A proline set in a helix, with an arginine and a lysine about a turn further on, marked this site on the SUF system Fe-S cluster assembly regulator from Gammaproteobacteria. The binder was a 74-residue minibinder. All structures and binding effects described here were computed, and none was measured.

Target sequence: MLKISKLLDYGLLVVVTIAQNDSNPYSAAKIAEFTGLNIPTVRKLLNQLSLANIVTSKRGIEGGYTLVSDSRDITVLDIVKCVEKDVNLTECCDLQKKCSLGNCMVSGYWKVLNSQLLSLLSKTSIYDIVNNKDKS

Starting binder: NKREEAFEKYERIKRESMAKYAILEKLFQELKALGDESLNEEIWFVEVDRDNALYLYEEAKKDYENAMKELDSQ

The two are predicted to dock like this:
């Protein structure tokens, strides 16, 4: 059975937690407490998300993390690209590689499926996840 | 005395965290050297643990310096 990677799962959890607490931003320690992730994992994820311009930190009296953009404008695909090195289902989906089996008869199908998966991920926003019971 | 206790606590944490850092840095470099993309997630978490060992050392150093500063003010 296909599985979501731990990095994507944790990255989404952190971003959703930030989105849910936009009016009262959480520190890295509070995010770790809320999510059940250890602080070092949360810190590394927040650094990657910040470098990708998905979250930003505030310094000062109420320090914490907020989204850079509206949660409607941040997609699951944005998180995938941030935390994964490779978004391909198989080696054949990597445009820089040839199929190792040579005349691979199924590579065209995997490329189509991969493109459809990426399209689906690009259509699901963080807002949709936070508010899924409203209008899924 | 309180100064000696603070120093011994700091030195113990420093020794333990830096030993862990060294082991994890070696493991990190060994895993990266394999060039195996299937290990990328494992490498990611090894790096987390290595960096946490350094963080624990840095926190212990800060705590020690603050304790000495407080004792100096008495």
């Amino acid at each position: 059975m296909l599985k979501i990677s731990k990095l994507l799962d944790y990255g989404l959890l952190v971003v959703v937690t930030i989105a849910q607490n936009d009016s009262n931003p959480y520190s890295a320690a509070k995010i770790a407490e809320f999510t059940g992730l250890n602080i070092p994992t949360v810190r590394k994820l927040l650094n990657q998300l910040s470098l990708a311009n998905i979250v930003t930190s505030k310094r000062g009296i109420e320090g914490g993390y907020t989204l850079v953009s509206d949660s409607r404008d941040i997609t699951v695909l944005d998180i995938v690209k941030c935390v994964e090195k490779d978004v391909n289902l198989t080696e054949c989906c990597d445009l820089q590689k040839k199929c190792s089996l040579g005349n691979c008869m199924v590579s065209g199908y995997w490329k189509v499926l991969n493109s459809q998966l990426l399209s689906l991920l690009s259509k699901t926003s963080i807002y949709d996840i936070v508010n899924n019971k409203d209008k899924s | 005395n309180k100064r000696e206790e603070a120093f011994e606590k700091y030195e113990r944490i420093k020794r333990e965290s830096m030993a862990k850092y060294a082991i994890l840095e070696k493991l990190f470099q060994e895993l990266k050297a394999l060039g195996d993309e299937s290990l990328n997630e494992e490498i990611w978490f090894v790096e987390v643990d290595r960096d946490n060992a350094l963080y624990l050392y840095e926190e212990a150093k800060k705590d020690y310096e603050n304790a000495m500063k407080e004792l100096d003010s008495q």

The binder presented its second helix to the site. Its Trp44 lay among the target's Leu7, Thr41, Lys44, Leu45 and Gln48, with Phe45 next to it, while Val48 and Asn52 met the proline, target Pro40. Each variant was made from the best design so far, the parent, and compared with it.

## Variant 1: E41K

Binder Glu41 packed against target Lys6, and E41K reversed its charge. Computed binding went down, and no reliable pose emerged. A positive side chain was probably unwelcome beside the target's lysine.

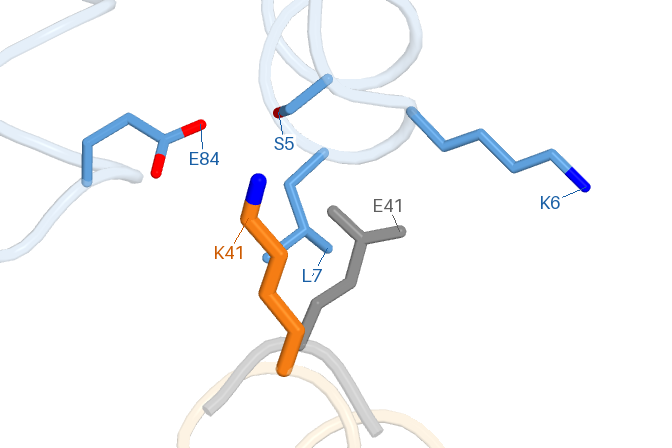
E41K near target Ser5, Lys6, Leu7 and Glu84, with the old side chain in gray, the new one in orange and the target's residues in blue. Throughout, dashed lines are the polar contacts of just the one model drawn; some don't hold up in repeat predictions, and the text doesn't count them.

## Variant 2: E41Y

E41Y replaced the same glutamate against target Lys6 with an aromatic ring. The variant was predicted to bind worse and could not be placed with confidence. Either the lost charge or the added bulk could have been responsible.

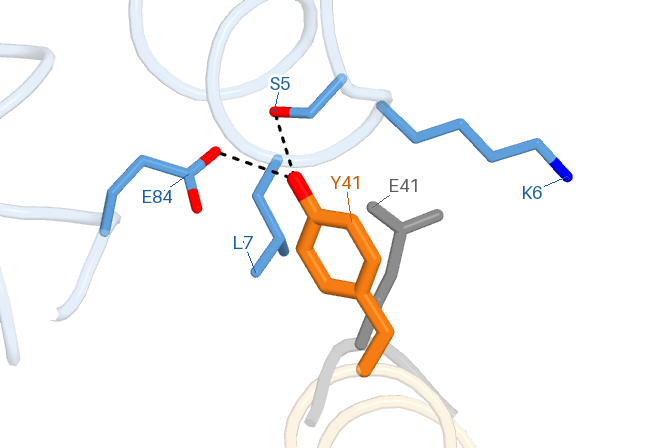
E41Y beside target Ser5, Lys6, Leu7 and Glu84.

## Variant 3: E47I

Binder Glu47, which formed a salt bridge with target Lys44, became isoleucine. Computed binding fell, leaving the pose uncertain. A hydrocarbon side chain cannot pair with a lysine's charge, which probably explained the loss.

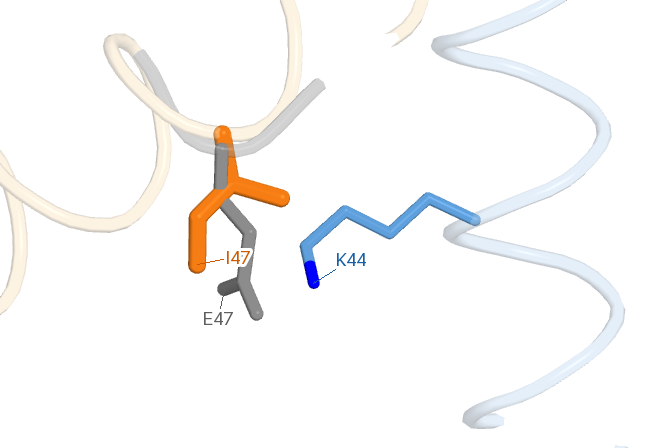
E47I with target Lys44.

## Variant 4: N40H/E47D

N40H changed a binder asparagine that only grazed target Lys85, and E47D shortened the acid paired with target Lys44. Predicted binding stayed about level, and the parent was kept. His40 hydrogen-bonded to the backbone of target Val83, while Asp47 preserved the salt bridge. A gain from one mutation could have masked a loss from the other.

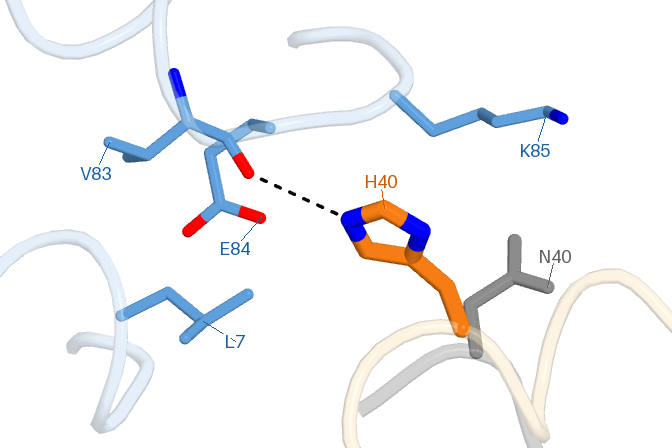
N40H among target Leu7, Val83, Glu84 and Lys85.

## Variant 5: E41D

E41D kept the binder's negative charge beside target Lys6 but removed one methylene. This variant was predicted to bind worse, with no dependable pose. Charge alone appeared insufficient, so the reach of glutamate probably mattered too.

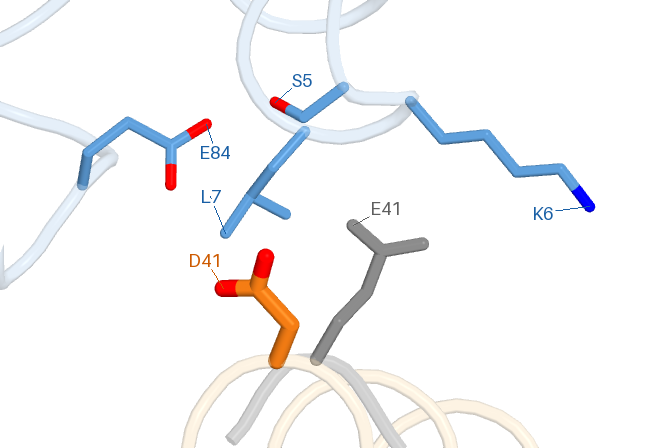
E41D next to target Ser5, Lys6, Leu7 and Glu84.

## Variant 6: E47W

E47W put a large indole in place of the binder glutamate bridging to target Lys44. Computed binding dropped, and the complex was poorly defined. A ring can lie along a lysine, but here it apparently could not replace the ion pair.

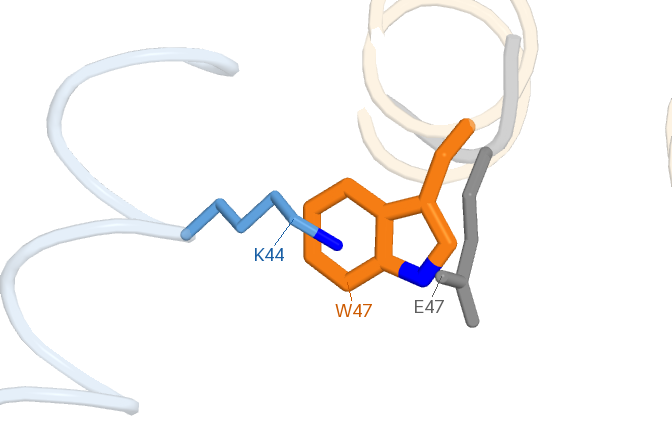
E47W opposite target Lys44.

## Variant 7: Y55F

Binder Tyr55 rested on target Arg43, and Y55F removed its hydroxyl. The variant was predicted to bind better and became the parent. Phe55 still lay against the arginine, so the contacts did little to explain the gain. The hydroxyl may have been a polar group without a useful partner.

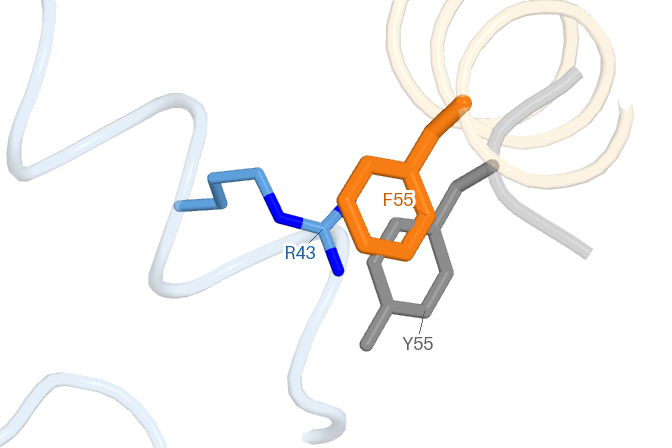
Y55F against target Arg43.

## Variant 8: N52Y

N52Y enlarged the binder asparagine that touched target Pro40. Computed binding went down sharply, and no trustworthy pose was found. Aromatic rings often stack well on proline, but this parent may have lacked room for one.

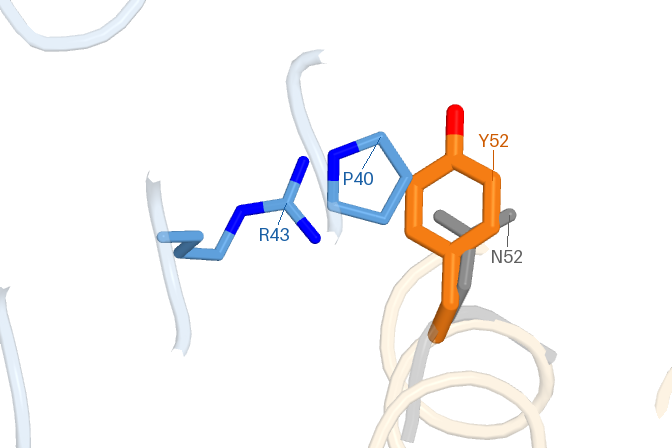
N52Y laid onto the earlier design's pose, with target Pro40 and Arg43.

## Variant 9: V48N

In the parent, binder Val48 contacted target Pro40, Thr41 and Lys44. V48N made this side chain polar. The variant was predicted to bind worse and had no well-defined position on the target. Burying an amide against a largely nonpolar patch probably cost more in lost hydration than it returned.

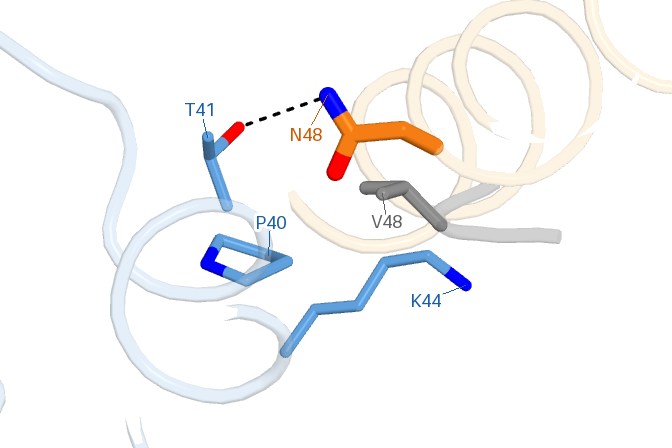
V48N facing target Pro40, Thr41 and Lys44.

## Variant 10: E41Q/F55I

E41Q neutralized binder Glu41, which in this parent both packed on target Lys6 and hydrogen-bonded to its backbone. F55I replaced the ring on target Arg43 with a branched chain. Together they lowered computed binding steeply and left no credible pose. The damage could not be assigned to either mutation.

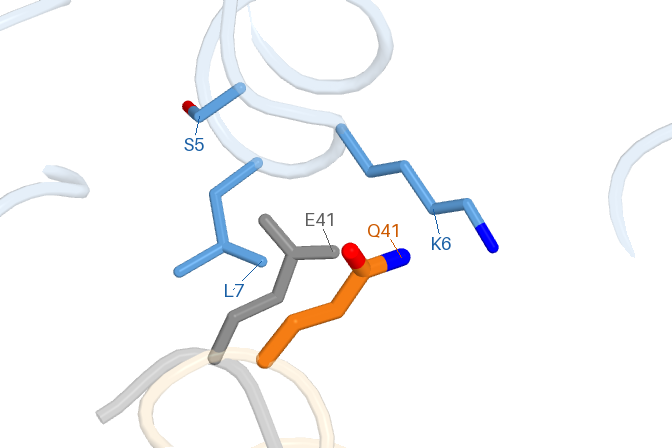
E41Q laid onto the earlier design's pose, with target Ser5, Lys6 and Leu7.

## Variant 11: E41H

E41H substituted an imidazole for the binder glutamate that engaged the backbone of target Lys6. It was predicted to bind much worse, and its placement was unreliable. Exposed backbone NH groups near the start of a helix suit a carboxylate, and histidine probably matched neither that charge nor that geometry.

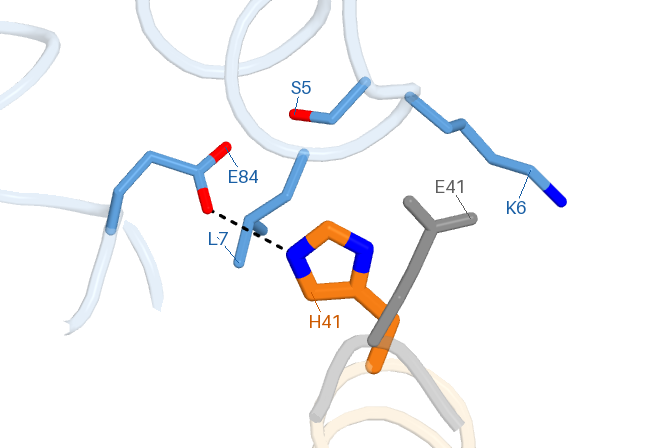
E41H close to target Ser5, Lys6, Leu7 and Glu84.

## Variant 12: E41Y/F55K

E41Y took away the binder's carboxylate at target Lys6, while F55K put a lysine where the ring had met target Arg43. Computed binding fell a long way, with no convincing pose. E41Y had already been unfavorable alone. Repulsion between binder Lys55 and the arginine may have added to the loss, but this was not tested separately.

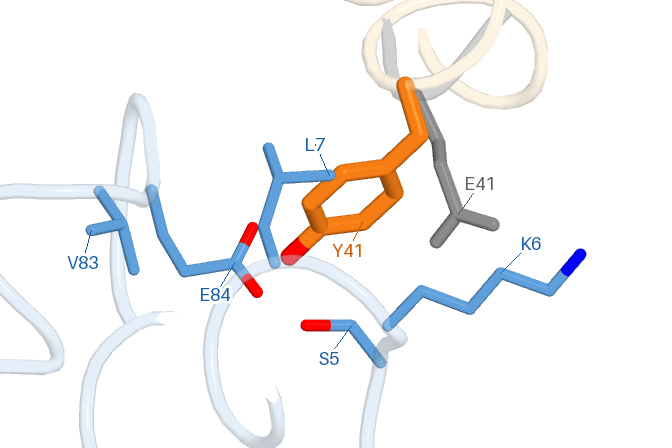
E41Y laid onto the earlier design's pose, with target Ser5, Lys6, Leu7, Val83 and Glu84.

## Variant 13: F45I

Binder Phe45 covered target Lys6, Leu7 and Tyr10. F45I kept the position hydrophobic but removed the ring. The variant was predicted to bind far worse, and no firm pose resulted. Isoleucine was probably too short, and the wrong shape, to span that surface.

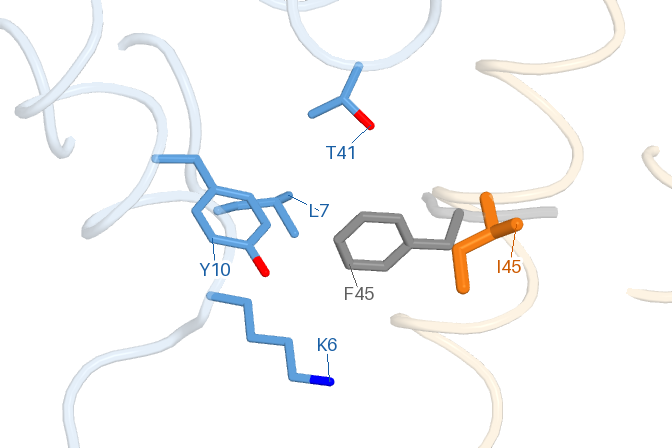
F45I among target Lys6, Leu7, Tyr10 and Thr41.

## Variant 14: N40Y

N40Y placed a tyrosine where binder Asn40 had scarcely reached target Lys85. Computed binding went up, and this variant, with Phe55 retained, became the parent. Tyr40 packed against target Leu7, Glu84 and Lys85 and hydrogen-bonded to Gln48 and the backbone of Val83. Filling this underused space probably drove the gain.

Other contacts shifted too. Binder Glu37 gained a salt bridge to target Lys85 and moved away from the like charge of Asp86. Binder Glu41 lost its packing on target Lys6 and approached Glu84, while binder Phe55 left target Arg43.

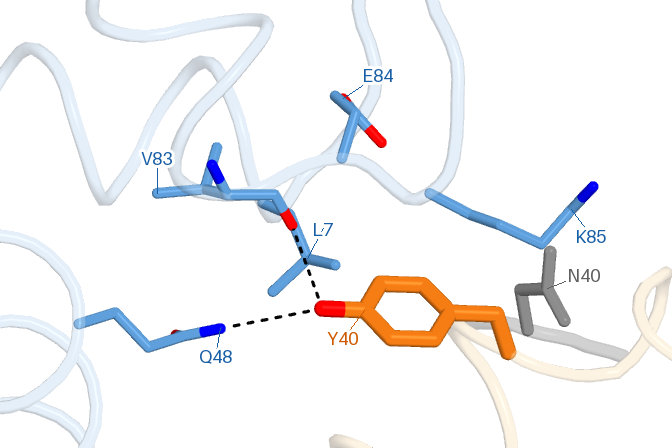
N40Y with target Leu7, Gln48, Val83, Glu84 and Lys85.

## Variant 15: E47D

E47D, this time alone, shortened the binder's partner for target Lys44. Computed binding decreased markedly. The salt bridge survived, but binder Asp51 lost contact with target Pro40, and binder Asn52 with target Asn38. The shorter acid may have shifted the helix to reach the lysine. The earlier N40H/E47D had shown no net cost, so the penalty may have depended on the residue at binder position 40 or on other context.

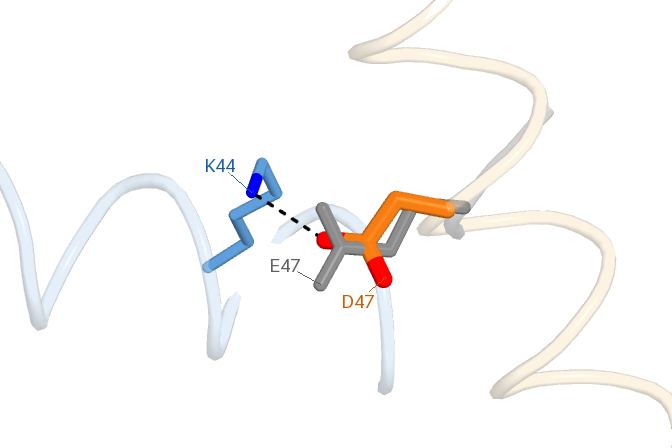
E47D beside target Lys44.

## Variant 16: N52Y

N52Y was tried on the Tyr40 parent, in which binder Asn52 lay against target Asn38. The variant was predicted to bind worse. Tyr52 touched both Asn38 and Pro40 on the target, so lost packing at this position did not explain the result. The ring may have fitted awkwardly a turn from binder Val48.

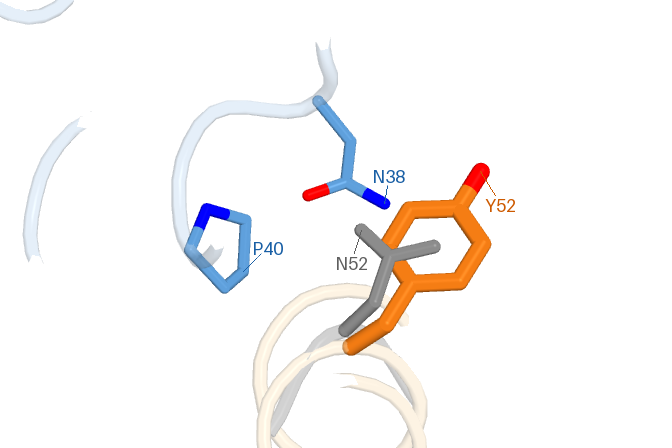
N52Y near target Asn38 and Pro40.

## Variant 17: V48A/N52Y

V48A trimmed the binder valine lying on target Pro40, Thr41 and Lys44, and N52Y again replaced the asparagine at target Asn38. Computed binding rose, and both mutations passed into the new parent.

Ala48 kept contact with target Pro40 and Lys44, while Tyr52 settled against Ile39, Pro40 and Arg43. Binder Phe45 reached target Thr41, and binder Phe55 moved from target Ile39 back to Arg43. Binder Tyr40 lost its hydrogen bond to target Gln48, and binder Asp51 left Pro40.

Since N52Y alone had hurt the same parent, alanine made the difference, perhaps by letting the helix sit closer and seat the ring. V48A was never tested without the tyrosine.

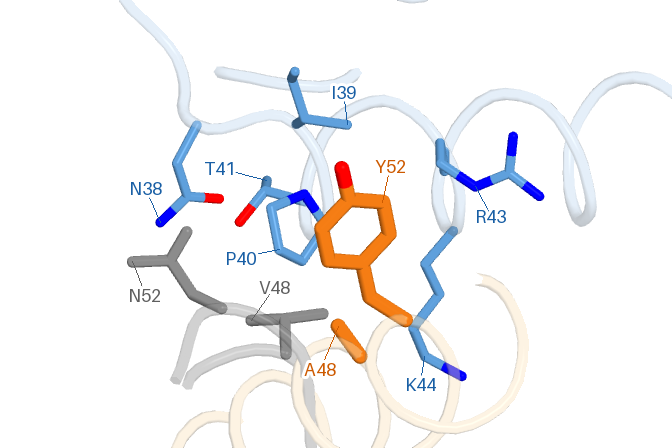
V48A/N52Y with target Asn38, Ile39, Pro40, Thr41, Arg43 and Lys44.

## Variant 18: A48D

A48D introduced a carboxylate where binder Ala48 touched target Pro40 and Lys44. The variant was predicted to bind much worse. Asp48 packed on target Thr41 and hydrogen-bonded to it, but formed no salt bridge with Lys44. Contacts elsewhere rearranged: the binder's Glu37, Tyr40 and Phe45 parted from the target's Lys97, Leu7 and Thr41, respectively. As with asparagine, burying a polar group here was probably too costly.

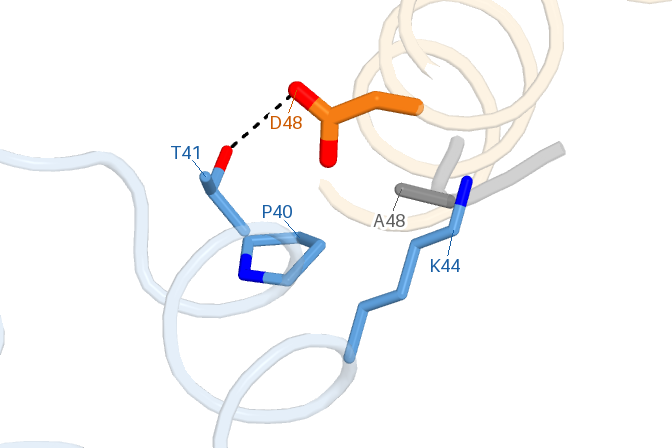
A48D against target Pro40, Thr41 and Lys44.

## Variant 19: F55M

F55M exchanged the binder's ring on target Arg43 for a flexible nonpolar chain. Computed binding was essentially unchanged, so Phe55 stayed. Met55 also packed on the arginine, and binder Glu41 gained a hydrogen bond to the backbone of target Leu7. Aromaticity therefore seemed unnecessary at position 55.

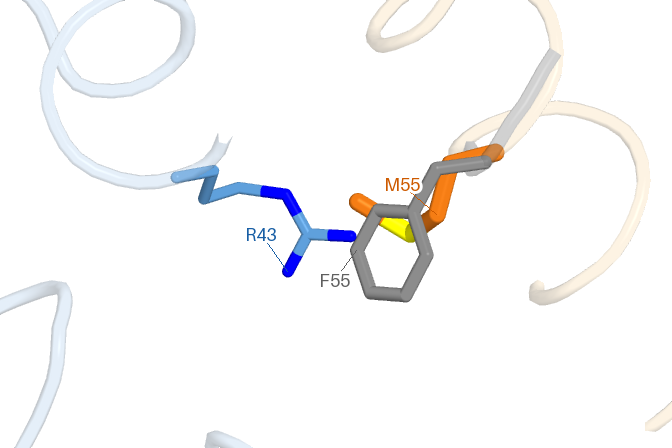
F55M alongside target Arg43.

## The final design and what the target favored

The best design overall was variant 17, carrying N40Y/V48A/N52Y/Y55F. It was predicted to bind far better than the starting design, with a confidently modelled interface.

Final binder: NKREEAFEKYERIKRESMAKYAILEKLFQELKALGDESLYEEIWFVEADRDYALFLYEEAKKDYENAMKELDSQ

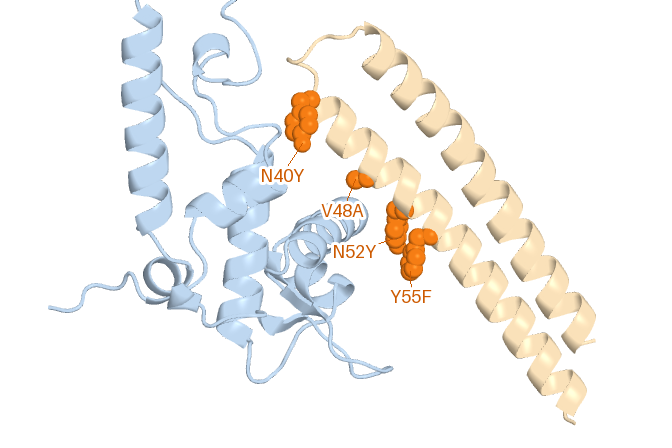
The whole final complex, with the target in pale blue, the binder in pale orange and the side chains that differ from the start as orange spheres.

The predictions favored an aromatic core on the binder's second helix. Trp44 packed into the target's Leu7, Thr41, Lys44, Leu45 and Gln48 patch and hydrogen-bonded to Gln48, although its importance was never tested by mutation. Phe45 covered target Lys6, Leu7, Tyr10 and Thr41, where isoleucine was a poor substitute. Tyr40 extended the core toward target Glu84 and Lys85.

Acids flanked this core. Glutamate was preferred at binder position 41, by the backbone of target Lys6, over lysine, tyrosine, aspartate and histidine. It was also the safest choice at 47, opposite target Lys44, where hydrophobic replacements lowered computed binding and aspartate was risky. Binder Glu37, also untested, paired with target Lys85 and Lys97.

Around target Pro40, the predictions favored a small nonpolar residue at binder position 48 together with tyrosine at 52. Polar side chains at 48 were disfavored, as was Tyr52 combined with Val48. Against target Arg43, binder position 55 was best served by a nonpolar side chain, with phenylalanine and methionine about equal.